The target is an AbrB/MazE/SpoVT family DNA-binding domain-containing protein from Halobacteria, or possibly one domain of it: MDAASLRDSTQILLPAEALEGIRGDLDEQFTLTIRQEDEQVRIIGSPVEIKDASDFLTRNGIAVA

The starting design is an 89-residue minibinder: SPKAKIEFNSKIFVDKLIKEIKKEGKKSGDWKKVASEVEAFMIEELSALIDLVNKLKQYSAKEKAELFNEIGAAIDLFYFKTRKVLAAQ

Predicted complex (target, then binder):
């Protein structure tokens, strides 16, 4: 059983501007679903995937709450 | 400075775990072993989420409590539904 089977349970909701310049890196490094919803971006994954994505965003100076 | 929002759905999380128990238990026939393996996976996943919530410096105590409550609800629901699946076998 892998983290992908728990996808859809956990999400990060961010302003779209917060991902400028790093969205390509995020897509390449993680197996996440990323949806553009008007002024916001929804990053969708499992708990482990979202924790790892949050650590990545923090390392790139993007505050996750 | 925009604030990221973390959302966790205990029902979706548990439904996927129970689906995995049913699928793998039906394949192997060793329902107790499958349930134990899925339980270990759940603990690993929720431990990562707990670690994340503990790092949310800009979240209020109320916002953190809401996330911890949803995690607790997932744990309770998992054991409730797993017991029902095992009893039916």
């Amino acid at each position: 059983m892998d983290a992908a089977s728990l996808r859809d349970s956990t999400q990060i909701l961010l302003p779209a501007e917060a991902l400028e310049g790093i969205r390509g890196d995020l897509d390449e490094q993680f197996t996440l679903t990323i949806r553009q919803e008007d002024e916001q971006v929804r990053i969708i994954g499992s708990p482990v995937e979202i924790k790892d994505a949050s650590d990545f965003l923090t390392r790139n100076g993007i505050a996750v709450a | 400075s925009p604030k990221a929002k973390i959302e966790f759905n205990s029902k979706i999380f548990v439904d996927k775990l129970i689906k995995e128990i049913k699928k793998e238990g039906k394949k192997s026939g060793d329902w107790k072993k499958v349930a134990s393996e899925v339980e270990a996976f759940m603990i690993e996943e929720l431990s990562a989420l707990i670690d994340l919530v503990n790092k949310l410096k800009q979240y209020s105590a109320k916002e953190k409590a809401e996330l911890f409550n949803e995690i607790g609800a997932a744990i309770d629901l998992f054991y409730f539904k797993t017991r029902k699946v095992l009893a039916a076998q």

The binder's first strand pairs with the target's backbone at S9, Q11 and L13. Its first helix lies against the target's N-terminal loop, and its second reaches the target helix running from P47 to D55. All structures and outcomes are computed, not measured, with each effect judged by comparing predicted interfaces.

Binder I6 and F8 touch target I12 and S9 respectively, and binder D51 grazes target K51. After I6E, F8W and D51T, does the binder attach better?

Result: No, it is predicted to attach far less well, and the starting design stays. The mutant has no reliable placement. A charge facing hydrophobic target I12 may be costly, though the three effects cannot be separated.

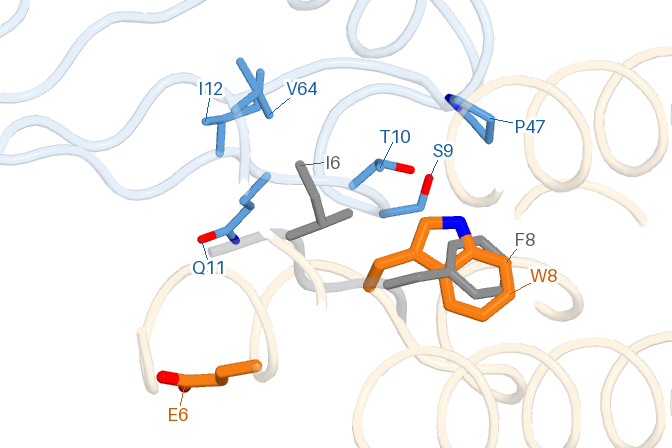
I6E and F8W laid onto the earlier pose near target S9, I12 and P47, with old side chains gray, new ones orange and target residues blue. These views use one predicted model apiece and draw its polar contacts as dashes; some don't hold up in repeat predictions, and the text doesn't count them.

Binder K16 rests on target L6. How does K16V alter recognition?

Result: Predicted recognition is essentially unchanged, and the mutation is dropped. Valine touches target S5 and L6, perhaps offsetting contacts lost elsewhere with target M1 and D2.

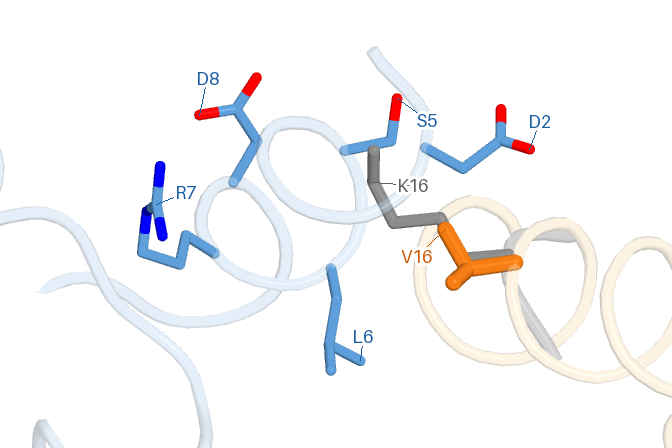
K16V beside target S5 and L6.

Binder I6 touches target I12, binder K16 meets target L6, and binder F41 covers target M1, D2, A3 and L6. What impact do I6Y, K16N and F41Y have on binding?

Result: Positive, by prediction, making this the best design so far. Binder Y6 keeps target I12, adds I50 and V64, and hydrogen-bonds to S54. Binder N16 and Y41 hydrogen-bond to the target backbone at S5 and A3 respectively. The ring at position 6 plausibly helps by bridging the target's strand and helix, but no mutation earns sole credit.

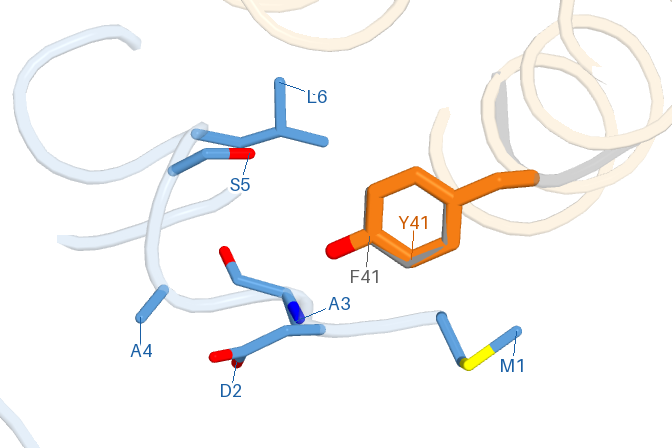
F41Y beside target M1, A3 and L6.

Binder Y6 makes that bridge, binder I12 touches target D8 and S9, and binder A48 meets target V48 and K51. If we make Y6L, I12S and A48Q, do we lose affinity?

Result: Yes, predicted affinity falls sharply, and the mutant is discarded. Binder S12 hydrogen-bonds to target D8 and binder Q48 keeps the old neighbours, but the leucine only brushes the target. Losing tyrosine's reach and hydroxyl is a likely contributor.

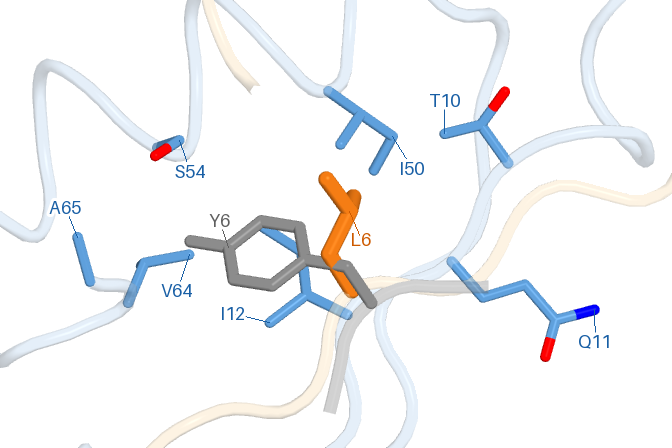
Y6L among target I12, I50, S54 and V64.

Binder L56, in a loop, just reaches the target's last residue, A65. Does the binder attach better after L56F?

Result: Yes, it is predicted to attach better, and this becomes the best design so far. Phenylalanine lies against target A65, as binder Y6 now does too, and binder A4 gains a backbone hydrogen bond with target V64. The larger hydrophobic face probably steadies the target's tail.

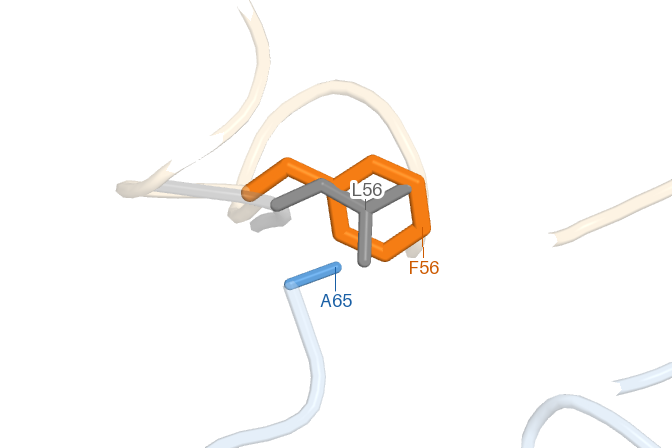
L56F beside target A65.

Binder K5 and E7 pair with the backbone of target L13 and Q11, flanking the bridging Y6, and E7 forms a salt bridge with target R42. How do K5L, Y6V and E7L alter recognition?

Result: Predicted recognition worsens greatly, so none is kept. No dependable pose emerges. Removing both the ring and the salt bridge may leave the strand pairing poorly supported.

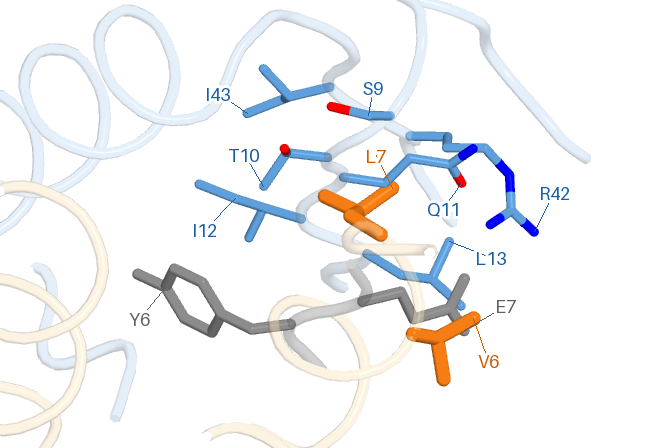
Y6V and E7L laid onto the earlier pose near target Q11, I12 and R42.

Binder E7 pairs with target Q11 and R42, binder E45 hydrogen-bonds to target S46 and the V48 backbone, and binder L52 touches target K51 and S54. How would you describe the impact of E7S, E45D and L52Y?

Result: Strongly negative in the prediction, and all are dropped. The binder's placement is uncertain. The shorter polar side chains may miss their partners, while tyrosine may crowd the target helix.

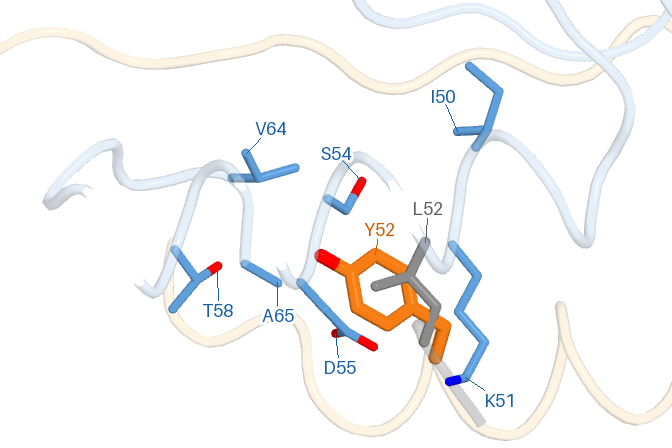
L52Y near target K51, S54 and D55.

Binder F13 sits against target S9 and P47. If we make F13M, do we lose affinity?

Result: No, predicted affinity holds, though the mutation is not adopted. Methionine touches target L6 instead, suggesting that one hydrophobic contact can replace another here.

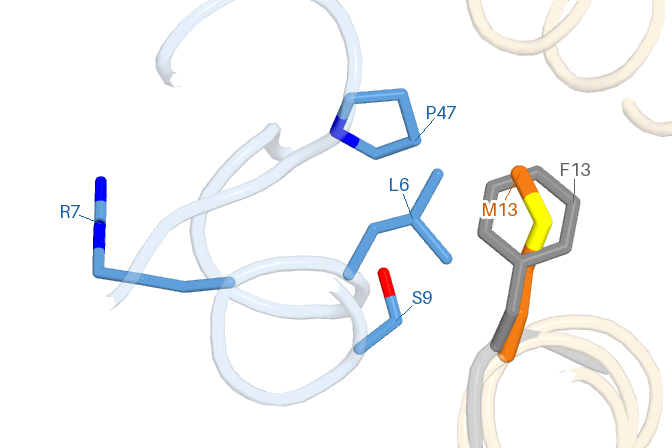
F13M among target L6, S9 and P47.

Binder E20 touches target M1. After E20M, does the binder attach better?

Result: No, it is expected to attach about as before, and E20 stays. Methionine meets target L6 instead, apparently an even exchange along this loop.

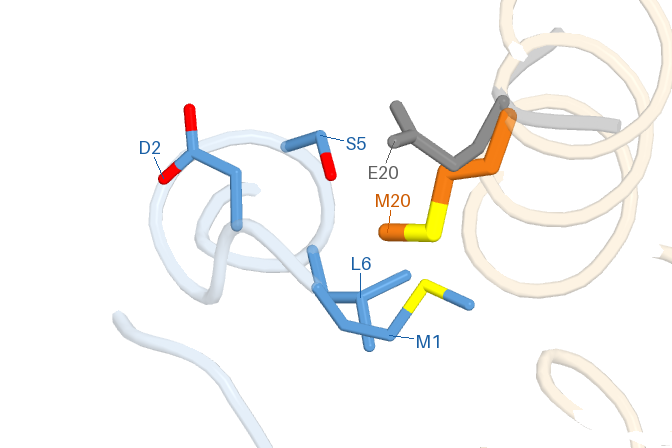
E20M near target M1 and L6.

In the best design so far, binder Y41 no longer holds a lasting target contact. How does Y41E alter recognition?

Result: Modelled recognition becomes far worse, and Y41 stays. Glutamate has no lasting contact either, yet the pose shifts and contacts with target M1, V64 and A65 disappear. Direct contacts do not explain this; the ring may support the binder's own fold.

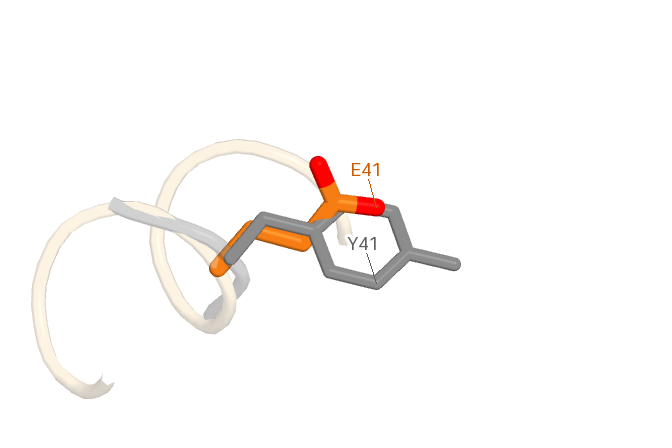
Y41E with the old binder laid onto the new pose and no target residue near enough to draw.

Binder Y6 spans the target's strand, helix and tail, binder F8 touches target S9 and P47, and binder K57 pairs with the backbone of target A65. What impact do Y6E, F8M and K57L have?

Result: Very negative for predicted binding, so none is retained. The mutant finds no convincing pose. As with I6E, a charge in largely hydrophobic surroundings is a suspect, but neither mutant isolates it.

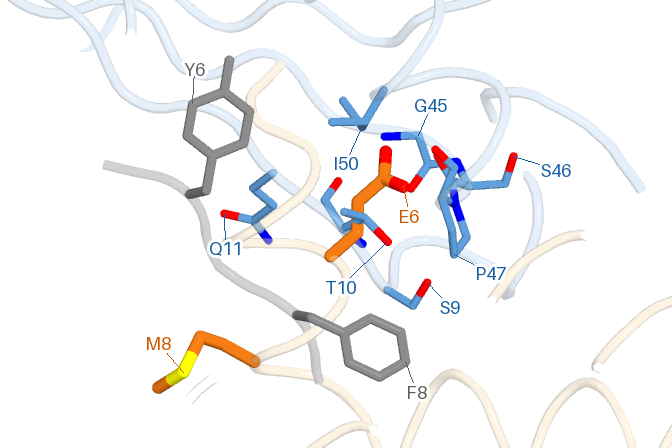
Y6E and F8M laid onto the earlier pose near target S9, P47 and I50.

Binder Y6 hydrogen-bonds to target S54, binder E45 to target S46 and V48, and binder F56 covers target A65. Do Y6I, E45S and F56N cost affinity?

Result: Yes, computed affinity drops steeply, and the mutant is set aside. Isoleucine loses target I12 and S54, serine touches only target P47, and asparagine hydrogen-bonds to the backbone of target V64. Rearranged backbone bonds along the tail apparently cannot replace the lost side-chain interactions.

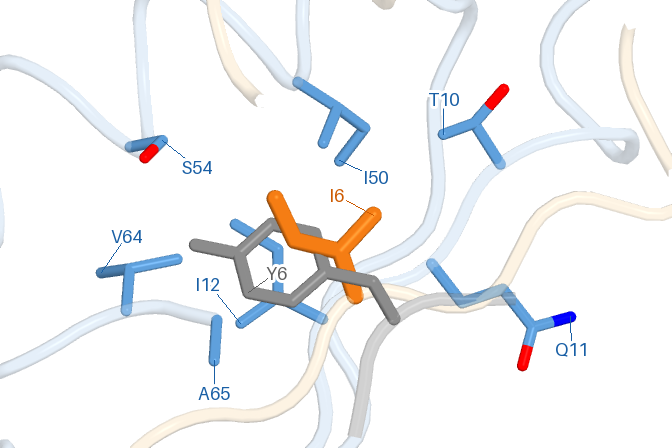
Y6I among target I12, I50, S54 and A65.

Binder L52 lies against target K51 and S54. Does the binder attach better after L52F?

Result: No, it is predicted to attach far less well, and leucine stays. With no trustworthy pose, the reason is uncertain, but a rigid ring may not fit between the helices. That would also agree with the mutant containing L52Y.

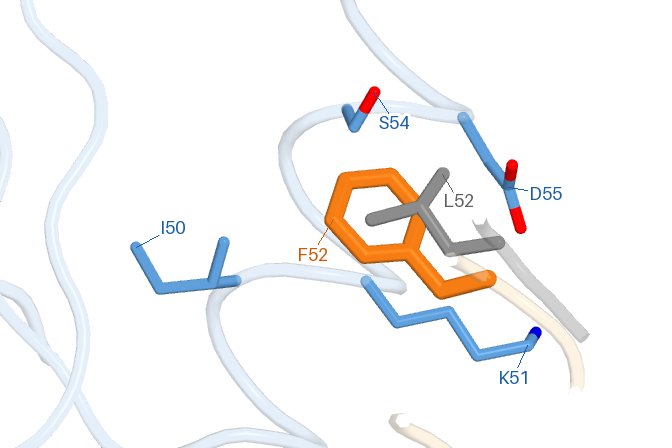
L52F beside target I50, K51, S54 and D55.

Binder K23 makes no consistent contact with the target. How does K23F alter recognition?

Result: Predicted recognition is about the same, and lysine stays. Phenylalanine finds no regular partner either, so its hydrophobic surface probably goes unused.

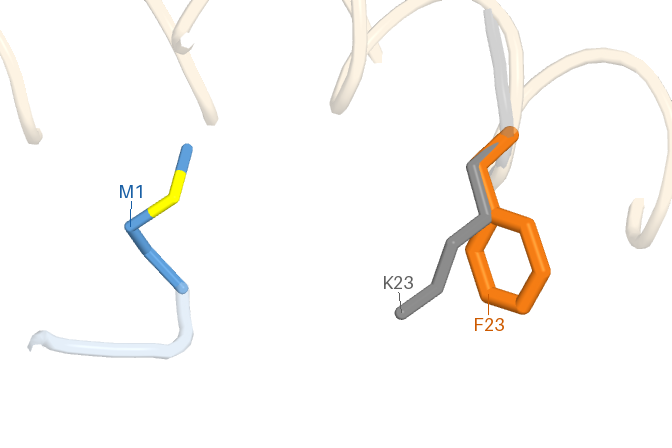
K23F with target M1.

Binder K19, one helical turn earlier, also lacks a stable target contact. How would you describe the impact of K19L?

Result: Most likely negligible, by prediction, and it is not carried forward. Leucine likewise stays unengaged, suggesting that this position lies outside the working interface.

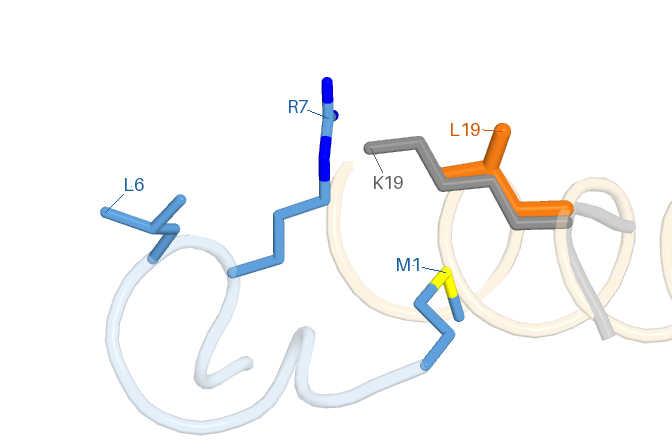
K19L with target M1, L6 and R7.

Binder N16 now only skims target L6, while binder F56 and Y59 both touch target A65. If we make N16Q, F56D and Y59S, do we lose affinity?

Result: Yes, predicted affinity falls a long way, and none is kept. Glutamine touches target S5, aspartate forms a salt bridge with target K51, and serine loses contact. The pose shifts, separating binder Y6 from target I12. The new charge pair seems a poor substitute for two rings around the tail.

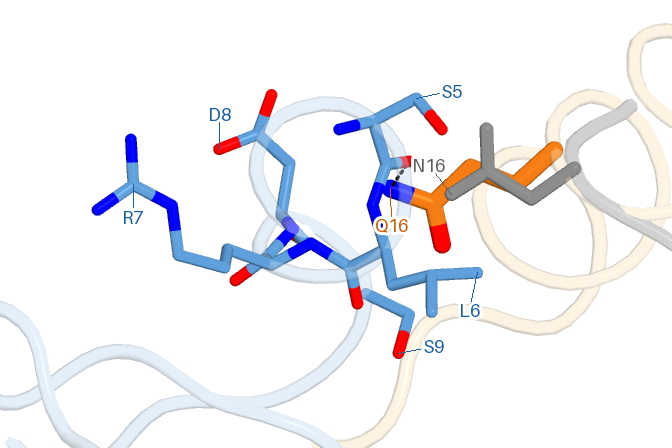
N16Q near target S5, L6 and D8.

Binder F8 touches target S9 and P47, binder I12 meets target D8 and S9, and binder Q58 touches target A65 and pairs with its backbone. After F8L, I12H and Q58Y, does the binder attach better?

Result: No, modelled attachment is about as before, so the mutant is not adopted. Leucine keeps target S9, histidine hydrogen-bonds to target D8, and tyrosine adds target A63. Binder E7 trades its salt bridge with target R42 for another hydrogen bond to target Q11. Gains and losses may cancel.

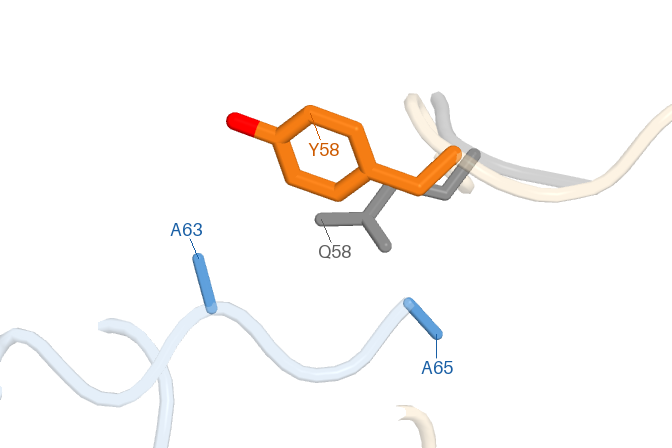
Q58Y beside target A63 and A65.

The best design overall carries I6Y, K16N, F41Y and L56F, and is predicted to bind far better than the start, with a confidently modelled interface: SPKAKYEFNSKIFVDNLIKEIKKEGKKSGDWKKVASEVEAYMIEELSALIDLVNKFKQYSAKEKAELFNEIGAAIDLFYFKTRKVLAAQ

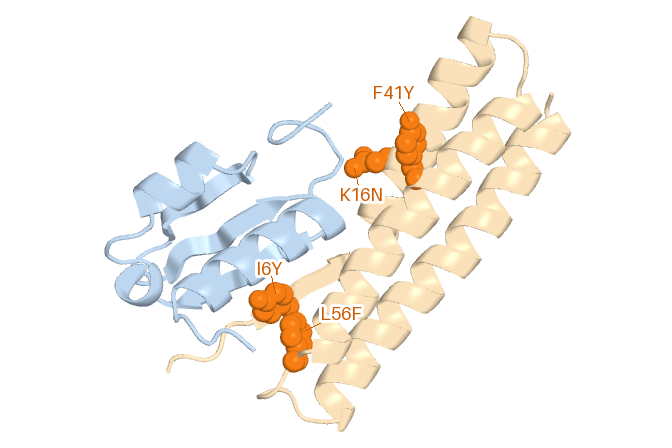
The final complex, with the target pale blue, the binder pale orange and side chains that differ from the start as orange spheres.

What does this target want from a binder?

The predictions favor a strand paired with target S9, Q11 and L13, with tyrosine at binder position 6 reaching target I12, I50, S54 and the tail. Every mutant replacing that tyrosine fares far worse, although all carry other mutations. They also favor phenylalanine at binder position 56 against target A65, the only gain traced to a single mutation, and leucine at binder position 52 against the target helix. Binder E45 appears to have the length needed to hydrogen-bond at the start of that helix, though it is never changed alone.

On the binder, the predictions argue against a ring at 52, glutamate in place of the aromatic residue at 41 and, less certainly, aliphatic or acidic residues at 6 and small polar ones at 56. Binder positions 13, 16, 19, 20 and 23 tolerate the single mutations tried, with no predicted gain.